Biochemist: What surface does this nanobody cover on its target, a bacterial M4 family metallopeptidase?

The target sequence: FVALMPGIHCSCDNAFWNGEQMVFGDGDGEIFNRFTIAIDVVGHELTHGVTERTANLIYRGQSGALNESLSDVFGVLIKQYALRQTASEADWIIGAGLLMPDIKGVGLRSMQTPGTAYDDPALGKDPQSPTMAGYIDTQEDDGGVHYNSGIPNHAFYRAAVAIGGAAWEKTGRIWYRALIGGELAASADFATFAGLTVSVASADYGVGSSESKMVQQAWRDVGVLA

The starting nanobody: QVQLQESGGGLVQAGGSLRLSCAASGRIFSDLAMGWFRQAPGKEREFVTAIAWSGGSTNYADSVKGRFTISRDNAKNTAYLQMNSLKPEDTAVYYCAGSLFPNPTLERVYLYWGQGTQVTVSS

In silico complex, binder last:
Amino acid sequence: FVALMPGIHCSCDNAFWNGEQMVFGDGDGEIFNRFTIAIDVVGHELTHGVTERTANLIYRGQSGALNESLSDVFGVLIKQYALRQTASEADWIIGAGLLMPDIKGVGLRSMQTPGTAYDDPALGKDPQSPTMAGYIDTQEDDGGVHYNSGIPNHAFYRAAVAIGGAAWEKTGRIWYRALIGGELAASADFATFAGLTVSVASADYGVGSSESKMVQQAWRDVGVLA
Amino acid sequence: QVQLQESGGGLVQAGGSLRLSCAASGRIFSDLAMGWFRQAPGKEREFVTAIAWSGGSTNYADSVKGRFTISRDNAKNTAYLQMNSLKPEDTAVYYCAGSLFPNPTLERVYLYWGQGTQVTVSS
Repeated sequence: FVALMPGIHCSCDNAFWNGEQMVFGDGDGEIFNRFTIAIDVVGHELTHGVTERTANLIYRGQSGALNESLSDVFGVLIKQYALRQTASEADWIIGAGLLMPDIKGVGLRSMQTPGTAYDDPALGKDPQSPTMAGYIDTQEDDGGVHYNSGIPNHAFYRAAVAIGGAAWEKTGRIWYRALIGGELAASADFATFAGLTVSVASADYGVGSSESKMVQQAWRDVGVLA
Repeated sequence: QVQLQESGGGLVQAGGSLRLSCAASGRIFSDLAMGWFRQAPGKEREFVTAIAWSGGSTNYADSVKGRFTISRDNAKNTAYLQMNSLKPEDTAVYYCAGSLFPNPTLERVYLYWGQGTQVTVSS
């Protein structure tokens, strides 16, 4: 996270790339020792540690779906950073390469097209939706935390592509500052987080900046903001 | 590192019951679908049952439907396999496994594995 988010401080642990795999050390002993785990999946799990020590979003309902989405966002950004990809070059797939070739799927989740990551008899169909129109109101999955994370994931994707360049430099920075800045309540819903990201973009790039407008538009596109 | 640890295996007479537990270490448990696989002597490891990461959906192999029940307790980071009406054919090493996919039946999409626990059903 330190190299990914320069100038932003967190009391959480660091990760680095050694040329073949991510090397992780944290203070609670959650060191992943893997041959085949994708870097974005490891980044997803490390981000749960960051969230727990900062906003500590409640793992249920919309706040839980935000918790899941933040882990996917920073997981995919760690992958893009390691591969030196721009937002337009990236595949936006969490867990690309985890599936064997005979499985009908591209990964665990798609931020670009939520709901399309897999559809195979062994796995079932990806349940996610890109917008509030497909929001799943359920008691399953801790109130849909893995189902509905597609909505804020898609908002991040749209903002990152609209702003352009490397997604971690501006869009990722906005999301990270929203997460760790001390203003995000543990019970926050999608609309609350959306408003905070627009506010952070405005603070960082100016009221009325193209960055703040693109973040706001991304949340409108997914039906979270009006 | 995620570690899965099975318990509850043993010797039981045919027609009897046994309950297996799988305790997970680490914070990832709520992101995992939990599965049970088994390997009888001289045979390939086979799927027995799986439960989705939040407990809402289950899959069962045909050979155990109606006899085995999978459950999970996310507060305790533990999955359970209740085995009823046991048959000698159920004799195997039973493995707990975890997958990042919602409810897979395919062994090769399970990333985390326990060391196994022996279940022996005597006639």

Structural biologist: It covers a polar region around the target's His44, Glu45, His48, Tyr59 and His146, a hydrophobic patch including Leu99, Leu108, Tyr118 and Leu123, and an acidic loop from Glu140 to Asp142. Numbering is sequential along each chain, with no antibody scheme. All structures and changes in binding here are predictions rather than measurements.

Biochemist: What does Pro102→Val do in the binder's CDR3?

Structural biologist: Pro102 rests against the target's Tyr118. The mutation is predicted to impair binding, so the start remains the running best. The mutant cannot be placed reliably; perhaps valine loses proline's restraint on the loop without offering a useful contact in return.

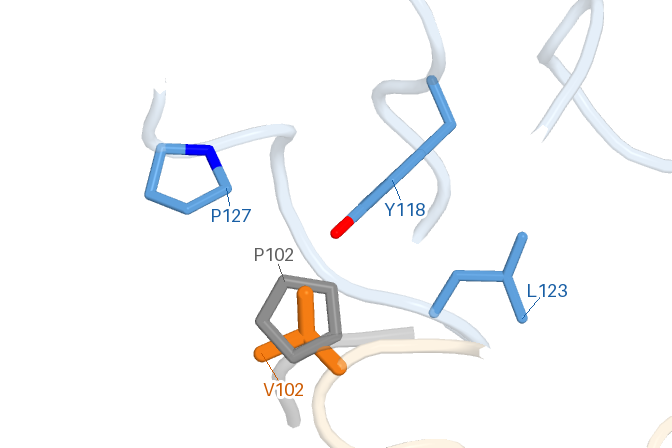
Pro102→Val near the target's Tyr118, Leu123 and Pro127, with the old side chain gray, the new one orange and target residues blue. The close-ups each come from a single predicted structure, whose polar contacts are dashed; the text goes by what most predictions agree on, which may be fewer bonds.

Biochemist: And Tyr112→Lys, further along CDR3?

Structural biologist: Tyr112 has no lasting contact with the target. Predicted affinity is about unchanged, and the mutation is set aside. Lysine finds no partner either, which may explain the indifference, although the binder's Trp53 loses its contact with the target's Asp141.

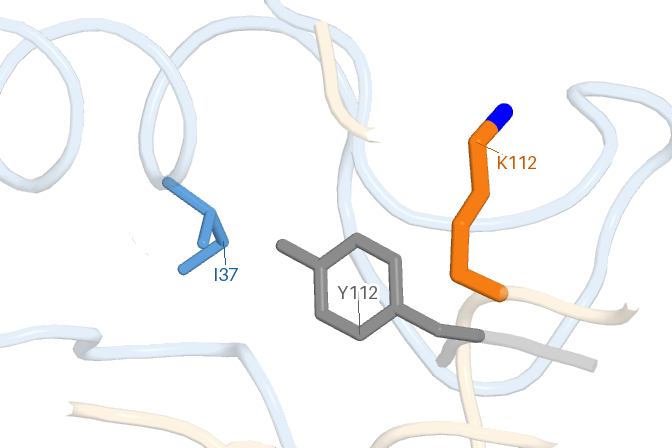
Tyr112→Lys near the target's Ile37.

Biochemist: What about Asp31→Phe, Ser54→Leu and Arg108→Lys together?

Structural biologist: In CDR1, Asp31 hydrogen-bonds to the target's His44, His48, Tyr59 and His146. In CDR2, Ser54 touches Asp141 and bonds to its backbone. In CDR3, Arg108 lies against Met100 and forms a salt bridge with Asp102. The mutant scores below the running best and is dropped. Its pose is uncertain. Losing polar bonds is a plausible cause, but no single mutation can be blamed.

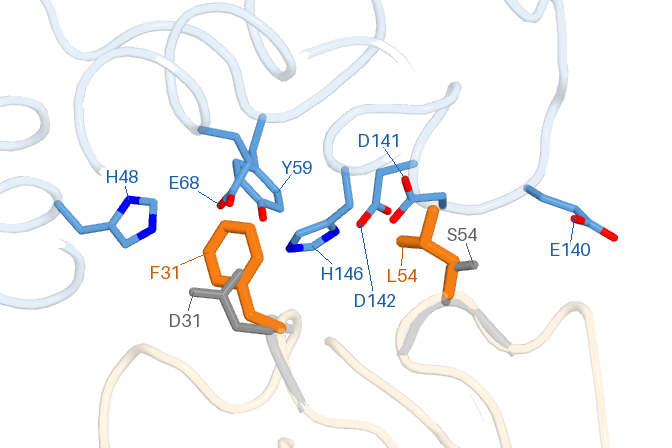
Asp31→Phe and Ser54→Leu laid onto the earlier pose, near the target's His48, Tyr59, Asp141 and His146.

Biochemist: How does Gly26→Arg fare?

Structural biologist: Gly26, in CDR1, makes no steady contact. The calculation shows no real preference, so glycine stays. Arginine also fails to engage the target; a positive charge with no settled partner apparently adds little.

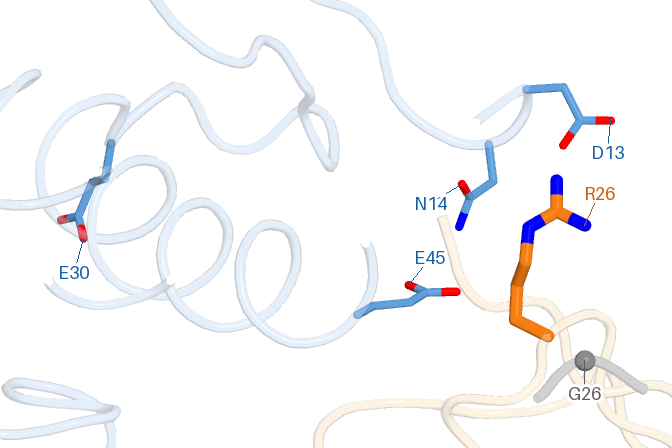
Gly26→Arg near the target's Asp13, Asn14, Glu30 and Glu45.

Biochemist: Suppose Leu106→Ala is paired with Tyr112→Asn.

Structural biologist: Leu106 in CDR3 touches the target's Ile103 and Ala122, while Tyr112 is free. The mutant scores level with the running best and is not kept. Alanine reaches only Ala122, asparagine stays unengaged, and the pose shifts, with the binder's Arg108 leaving Met100. The lost contacts seem dispensable.

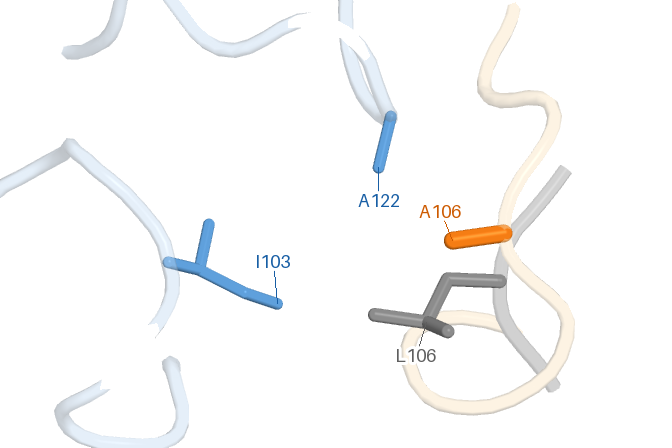
Leu106→Ala beside the target's Ile103 and Ala122.

Biochemist: What happens with Ile28→Tyr?

Structural biologist: Ile28 in CDR1 sits against the target's Glu45. Binding is predicted to stay much the same, so isoleucine remains. Tyrosine touches His48 as well as Glu45, but the pose moves, and that adjustment may offset the added contact.

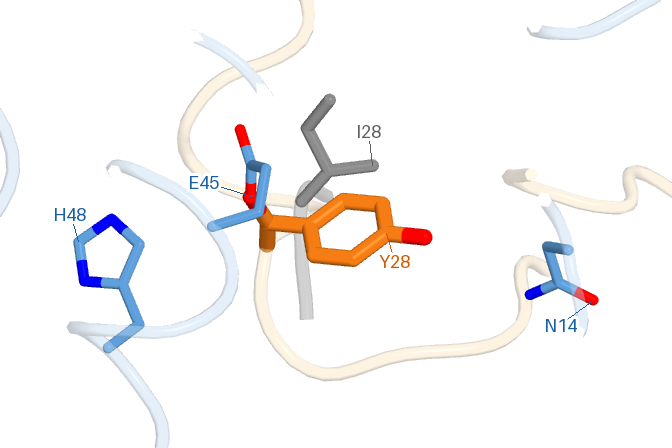
Ile28→Tyr near the target's Asn14, Glu45 and His48, with the old binder laid onto the new pose.

Biochemist: And Asp31→Tyr by itself?

Structural biologist: Asp31 bonds to the target's histidines and Tyr59, though it also lies near the like charges of Glu45 and Glu68. This mutant is expected to be a weaker binder and is discarded. No dependable pose emerges. The ring is probably too bulky for this polar site, outweighing any relief of repulsion.

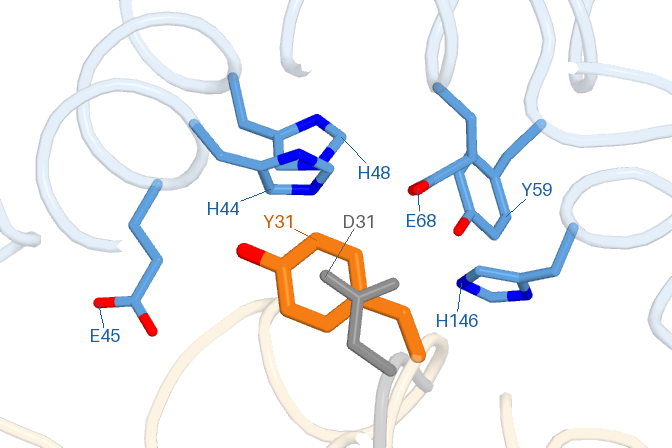
Asp31→Tyr among the target's His44, Glu45, His48, Tyr59, Glu68 and His146.

Biochemist: What does Phe101→Trp do?

Structural biologist: Phe101 in CDR3 nestles among the target's Leu99, Gly107, Leu108, Tyr118 and Leu123. Predicted affinity increases, and this mutant becomes the running best. Tryptophan keeps those contacts, reaches Leu98 and hydrogen-bonds to the Gly107 backbone, although the binder's Arg108 slips off Met100. The indole likely fills the pocket more fully while supplying an NH donor that phenylalanine lacks.

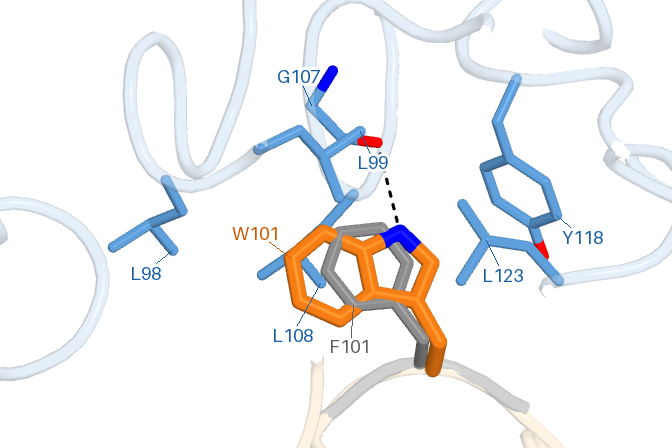
Phe101→Trp among the target's Leu98, Leu99, Gly107, Leu108, Tyr118 and Leu123.

Biochemist: On that background, what about Ser30→Met with Asp31→Ser?

Structural biologist: Ser30 in CDR1 only grazes the target's Tyr59 and His146, while Asp31 holds its hydrogen bonds. The pair is neutral in the calculation and is not carried forward. Methionine settles against Tyr59; serine at 31 loses the bonds and merely brushes its surroundings. Better packing and less repulsion near Glu68 may compensate, but the effects cannot be separated.

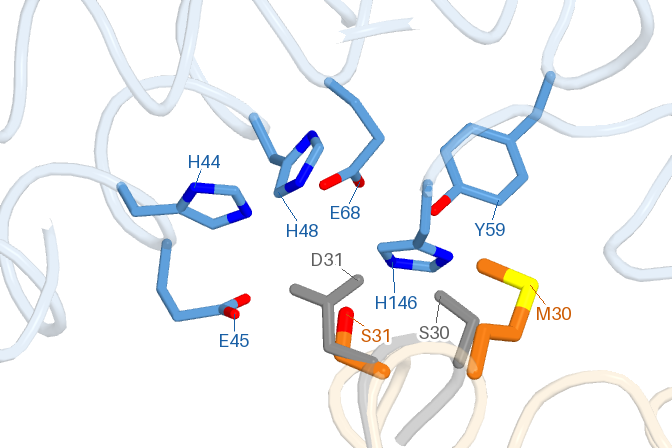
Ser30→Met and Asp31→Ser near the target's His44, His48, Tyr59, Glu68 and His146.

Biochemist: And Trp101→Ile?

Structural biologist: Trp101 occupies the leucine-rich pocket and bonds to the target's Gly107. Isoleucine is predicted to impair binding severely, so tryptophan stays. The mutant has no well-defined placement. Hydrophobicity alone seems insufficient: a short, branched side chain cannot cover the surface that either aromatic ring does.

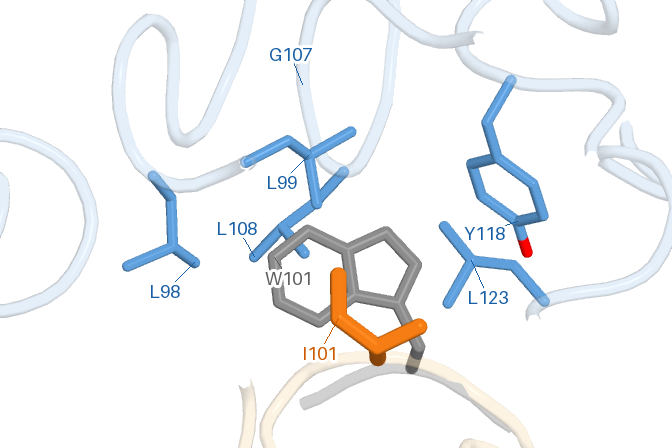
Trp101→Ile among the target's Leu98, Leu99, Gly107, Leu108, Tyr118 and Leu123.

Biochemist: How do Arg27→Asn and Ser30→Lys fare together?

Structural biologist: Arg27 in CDR1 touches the target's His48 and forms a salt bridge with Glu52; Ser30 skims Tyr59 and His146. The calculation favors the pair, making it the running best. Asparagine keeps the His48 contact without the salt bridge, and lysine lies against His48 and Tyr59. Its long carbon chain may suit those rings, though either mutation could supply the gain.

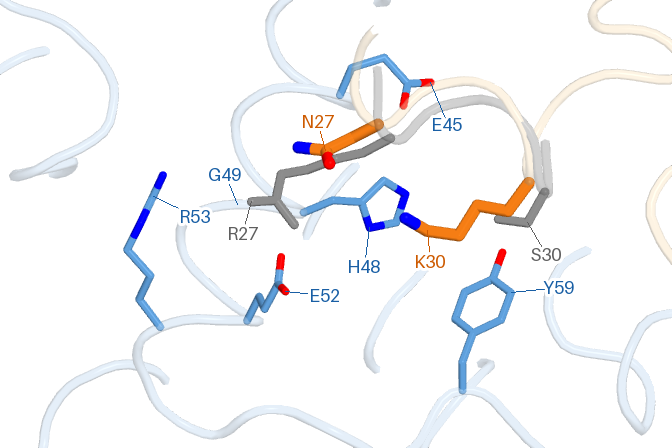
Arg27→Asn and Ser30→Lys near the target's Glu45, His48, Glu52 and Tyr59.

Biochemist: What about Leu100→Ile with Leu111→Phe?

Structural biologist: Both are in CDR3, where Leu100 meets the target's Val41 and Leu108, and Leu111 meets Leu98. Predicted affinity decreases sharply, and both leucines stay. The replacements touch the same partners, but the binder's Trp53 and Ser54 lose their hold on Asp141. Altered shape might disturb the fit at a distance; the local contacts do not explain so large a drop.

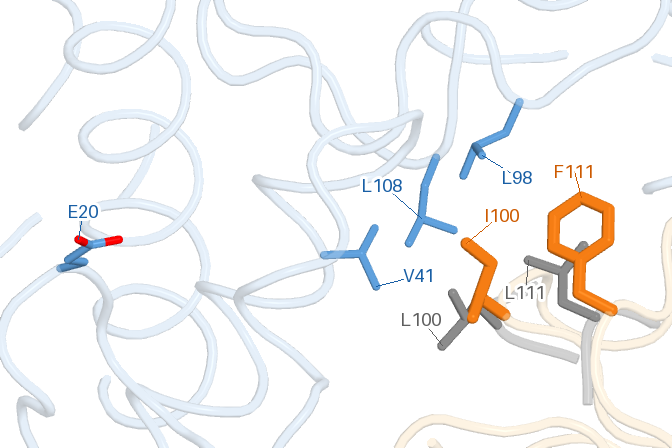
Leu100→Ile and Leu111→Phe near the target's Val41, Leu98 and Leu108.

Biochemist: And Asp31→Glu?

Structural biologist: Asp31 now bonds to the target's His44, His48 and His146, close to Glu45 and Glu68. Glutamate is disfavored by the calculation and left behind. It has the same bonds and the same acidic neighbors, so the contacts give no explanation. Its extra methylene may strain the fit.

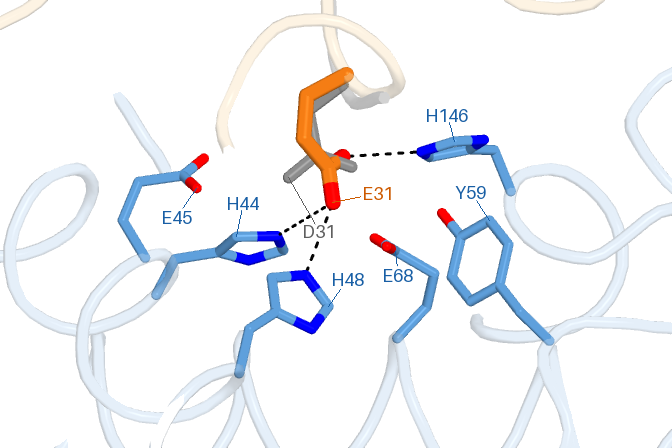
Asp31→Glu among the target's His44, Glu45, His48, Glu68 and His146.

Biochemist: What comes of Ile28→Thr with Lys30→Ser?

Structural biologist: Ile28 rests on the target's Glu45, and Lys30 on His48 and Tyr59. The mutant scores below the running best, which stands. Threonine hardly reaches Glu45, and serine retains only Tyr59. Both side chains are smaller, so thinner packing is a likely cause, with each one's share unknown.

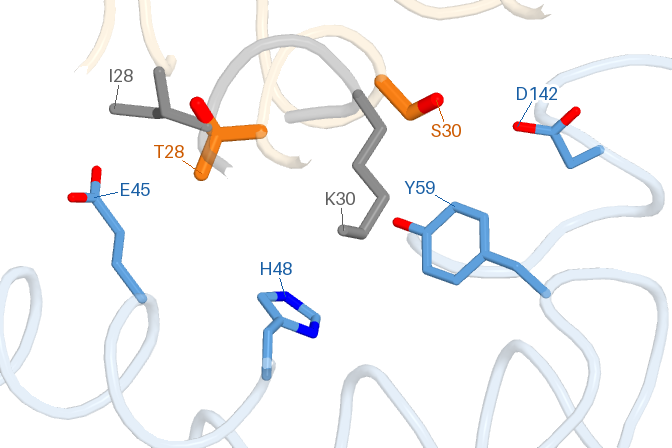
Ile28→Thr and Lys30→Ser near the target's Glu45, His48 and Tyr59.

Biochemist: Consider Lys30→Met, Pro102→Arg and Val109→Leu together.

Structural biologist: Lys30 touches the target's His48 and Tyr59, Pro102 touches Tyr118, and Val109 in CDR3 touches Leu123. The mutant is expected to be a stronger binder and takes over as the running best. Methionine and leucine keep their predecessors' partners. Arginine forms a salt bridge with Glu140 and a hydrogen bond with Tyr147, while the binder's Ser54 loses its backbone bond to Asp141. Arginine may repay the loss of proline as valine could not, but its contribution is not isolated.

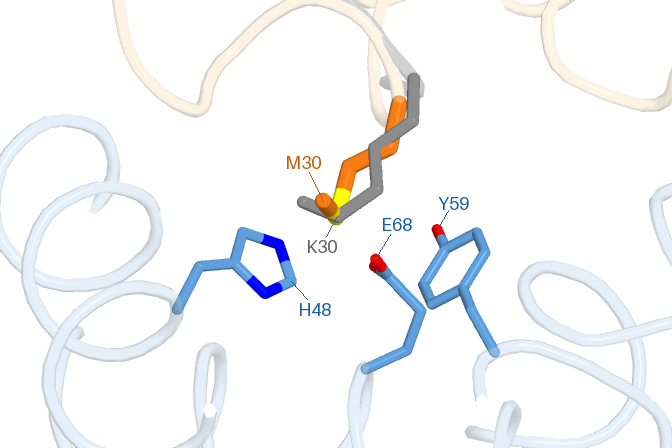
Lys30→Met near the target's His48, Tyr59 and Glu68.

Biochemist: What does Tyr112→Arg do here?

Structural biologist: Tyr112 now lightly brushes the target's Phe35 and Val41. The calculation strongly disfavors arginine, so tyrosine is retained. The binding pose becomes uncertain. A charge may sit poorly beside those nonpolar residues, but such faint contacts hardly account for the loss, and lysine is tolerated in the starting design.

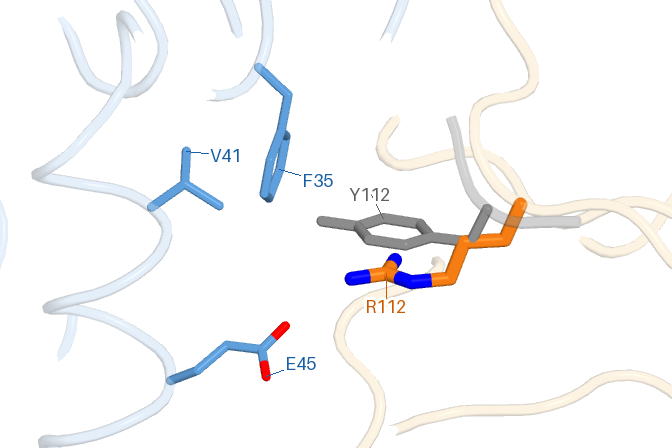
Tyr112→Arg near the target's Phe35, Val41 and Glu45.

Biochemist: And Ser54→Arg?

Structural biologist: Ser54 touches the target's Asp141, now without the hydrogen bond. The mutation is predicted to improve binding and joins the running best. Arginine contacts Tyr59, Asp141 and Asp142, forming a salt bridge with Asp142, and the binder's Leu111 regains contact with Leu98. A long, positive side chain probably complements this acidic loop.

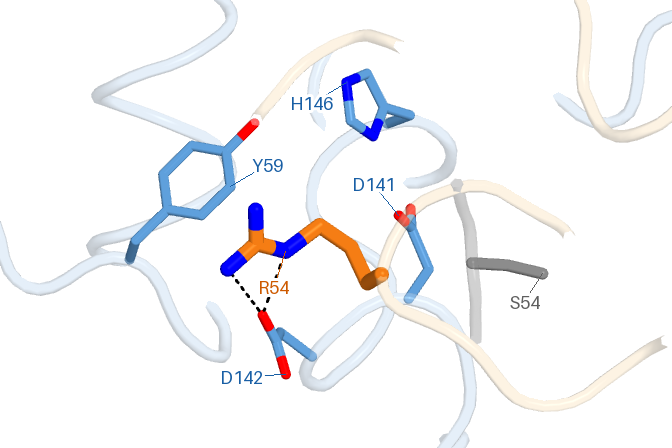
Ser54→Arg near the target's Tyr59, Asp141, Asp142 and His146, with the old binder laid onto the new pose.

Biochemist: Which design is best overall?

Structural biologist: That one, which carries Arg27→Asn, Ser30→Met, Ser54→Arg, Phe101→Trp, Pro102→Arg and Val109→Leu. It scores far above the start in predicted binding, with a confidently modelled interface.

Its sequence: QVQLQESGGGLVQAGGSLRLSCAASGNIFMDLAMGWFRQAPGKEREFVTAIAWRGGSTNYADSVKGRFTISRDNAKNTAYLQMNSLKPEDTAVYYCAGSLWRNPTLERLYLYWGQGTQVTVSS

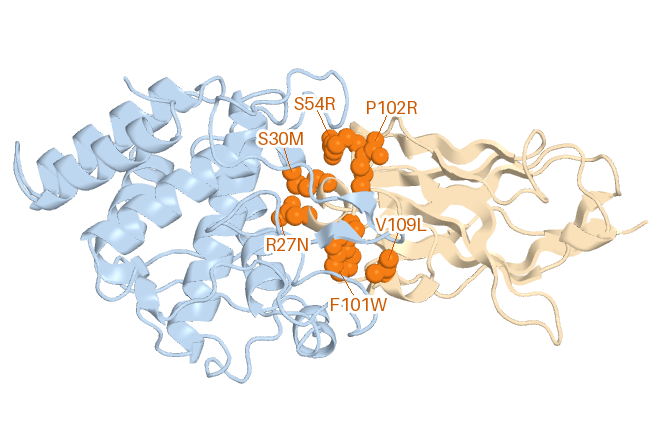
The final complex, with the target pale blue, the binder pale orange and side chains that differ from the start as orange spheres.

Biochemist: So what does this target want from a binder?

Structural biologist: The predictions favor a large aromatic at binder position 101, especially tryptophan, to fill the leucine-rich pocket and bond to the target's Gly107. They favor arginine at 54, facing the acidic loop. Both preferences rest on single mutations. Aspartate suits position 31 among the target's histidines, although serine is tolerated alongside Met30.

Mutations made in combination give more tentative support for arginine at 102 toward the target's Glu140, a long side chain at 30 against His48 and Tyr59, and leucine at 109 against Leu123. Binder positions 26 and 106 seem forgiving, and the salt bridge from 27 appears expendable.

The calculation argues against tyrosine or glutamate at 31, isoleucine at 101, valine at 102 and, in the later background, arginine at 112. It also disfavors shrinking 28 and 30 together, or exchanging the leucines at 100 and 111 for isoleucine and phenylalanine. Added bulk or charge is favored where the target offers a matching pocket or partner.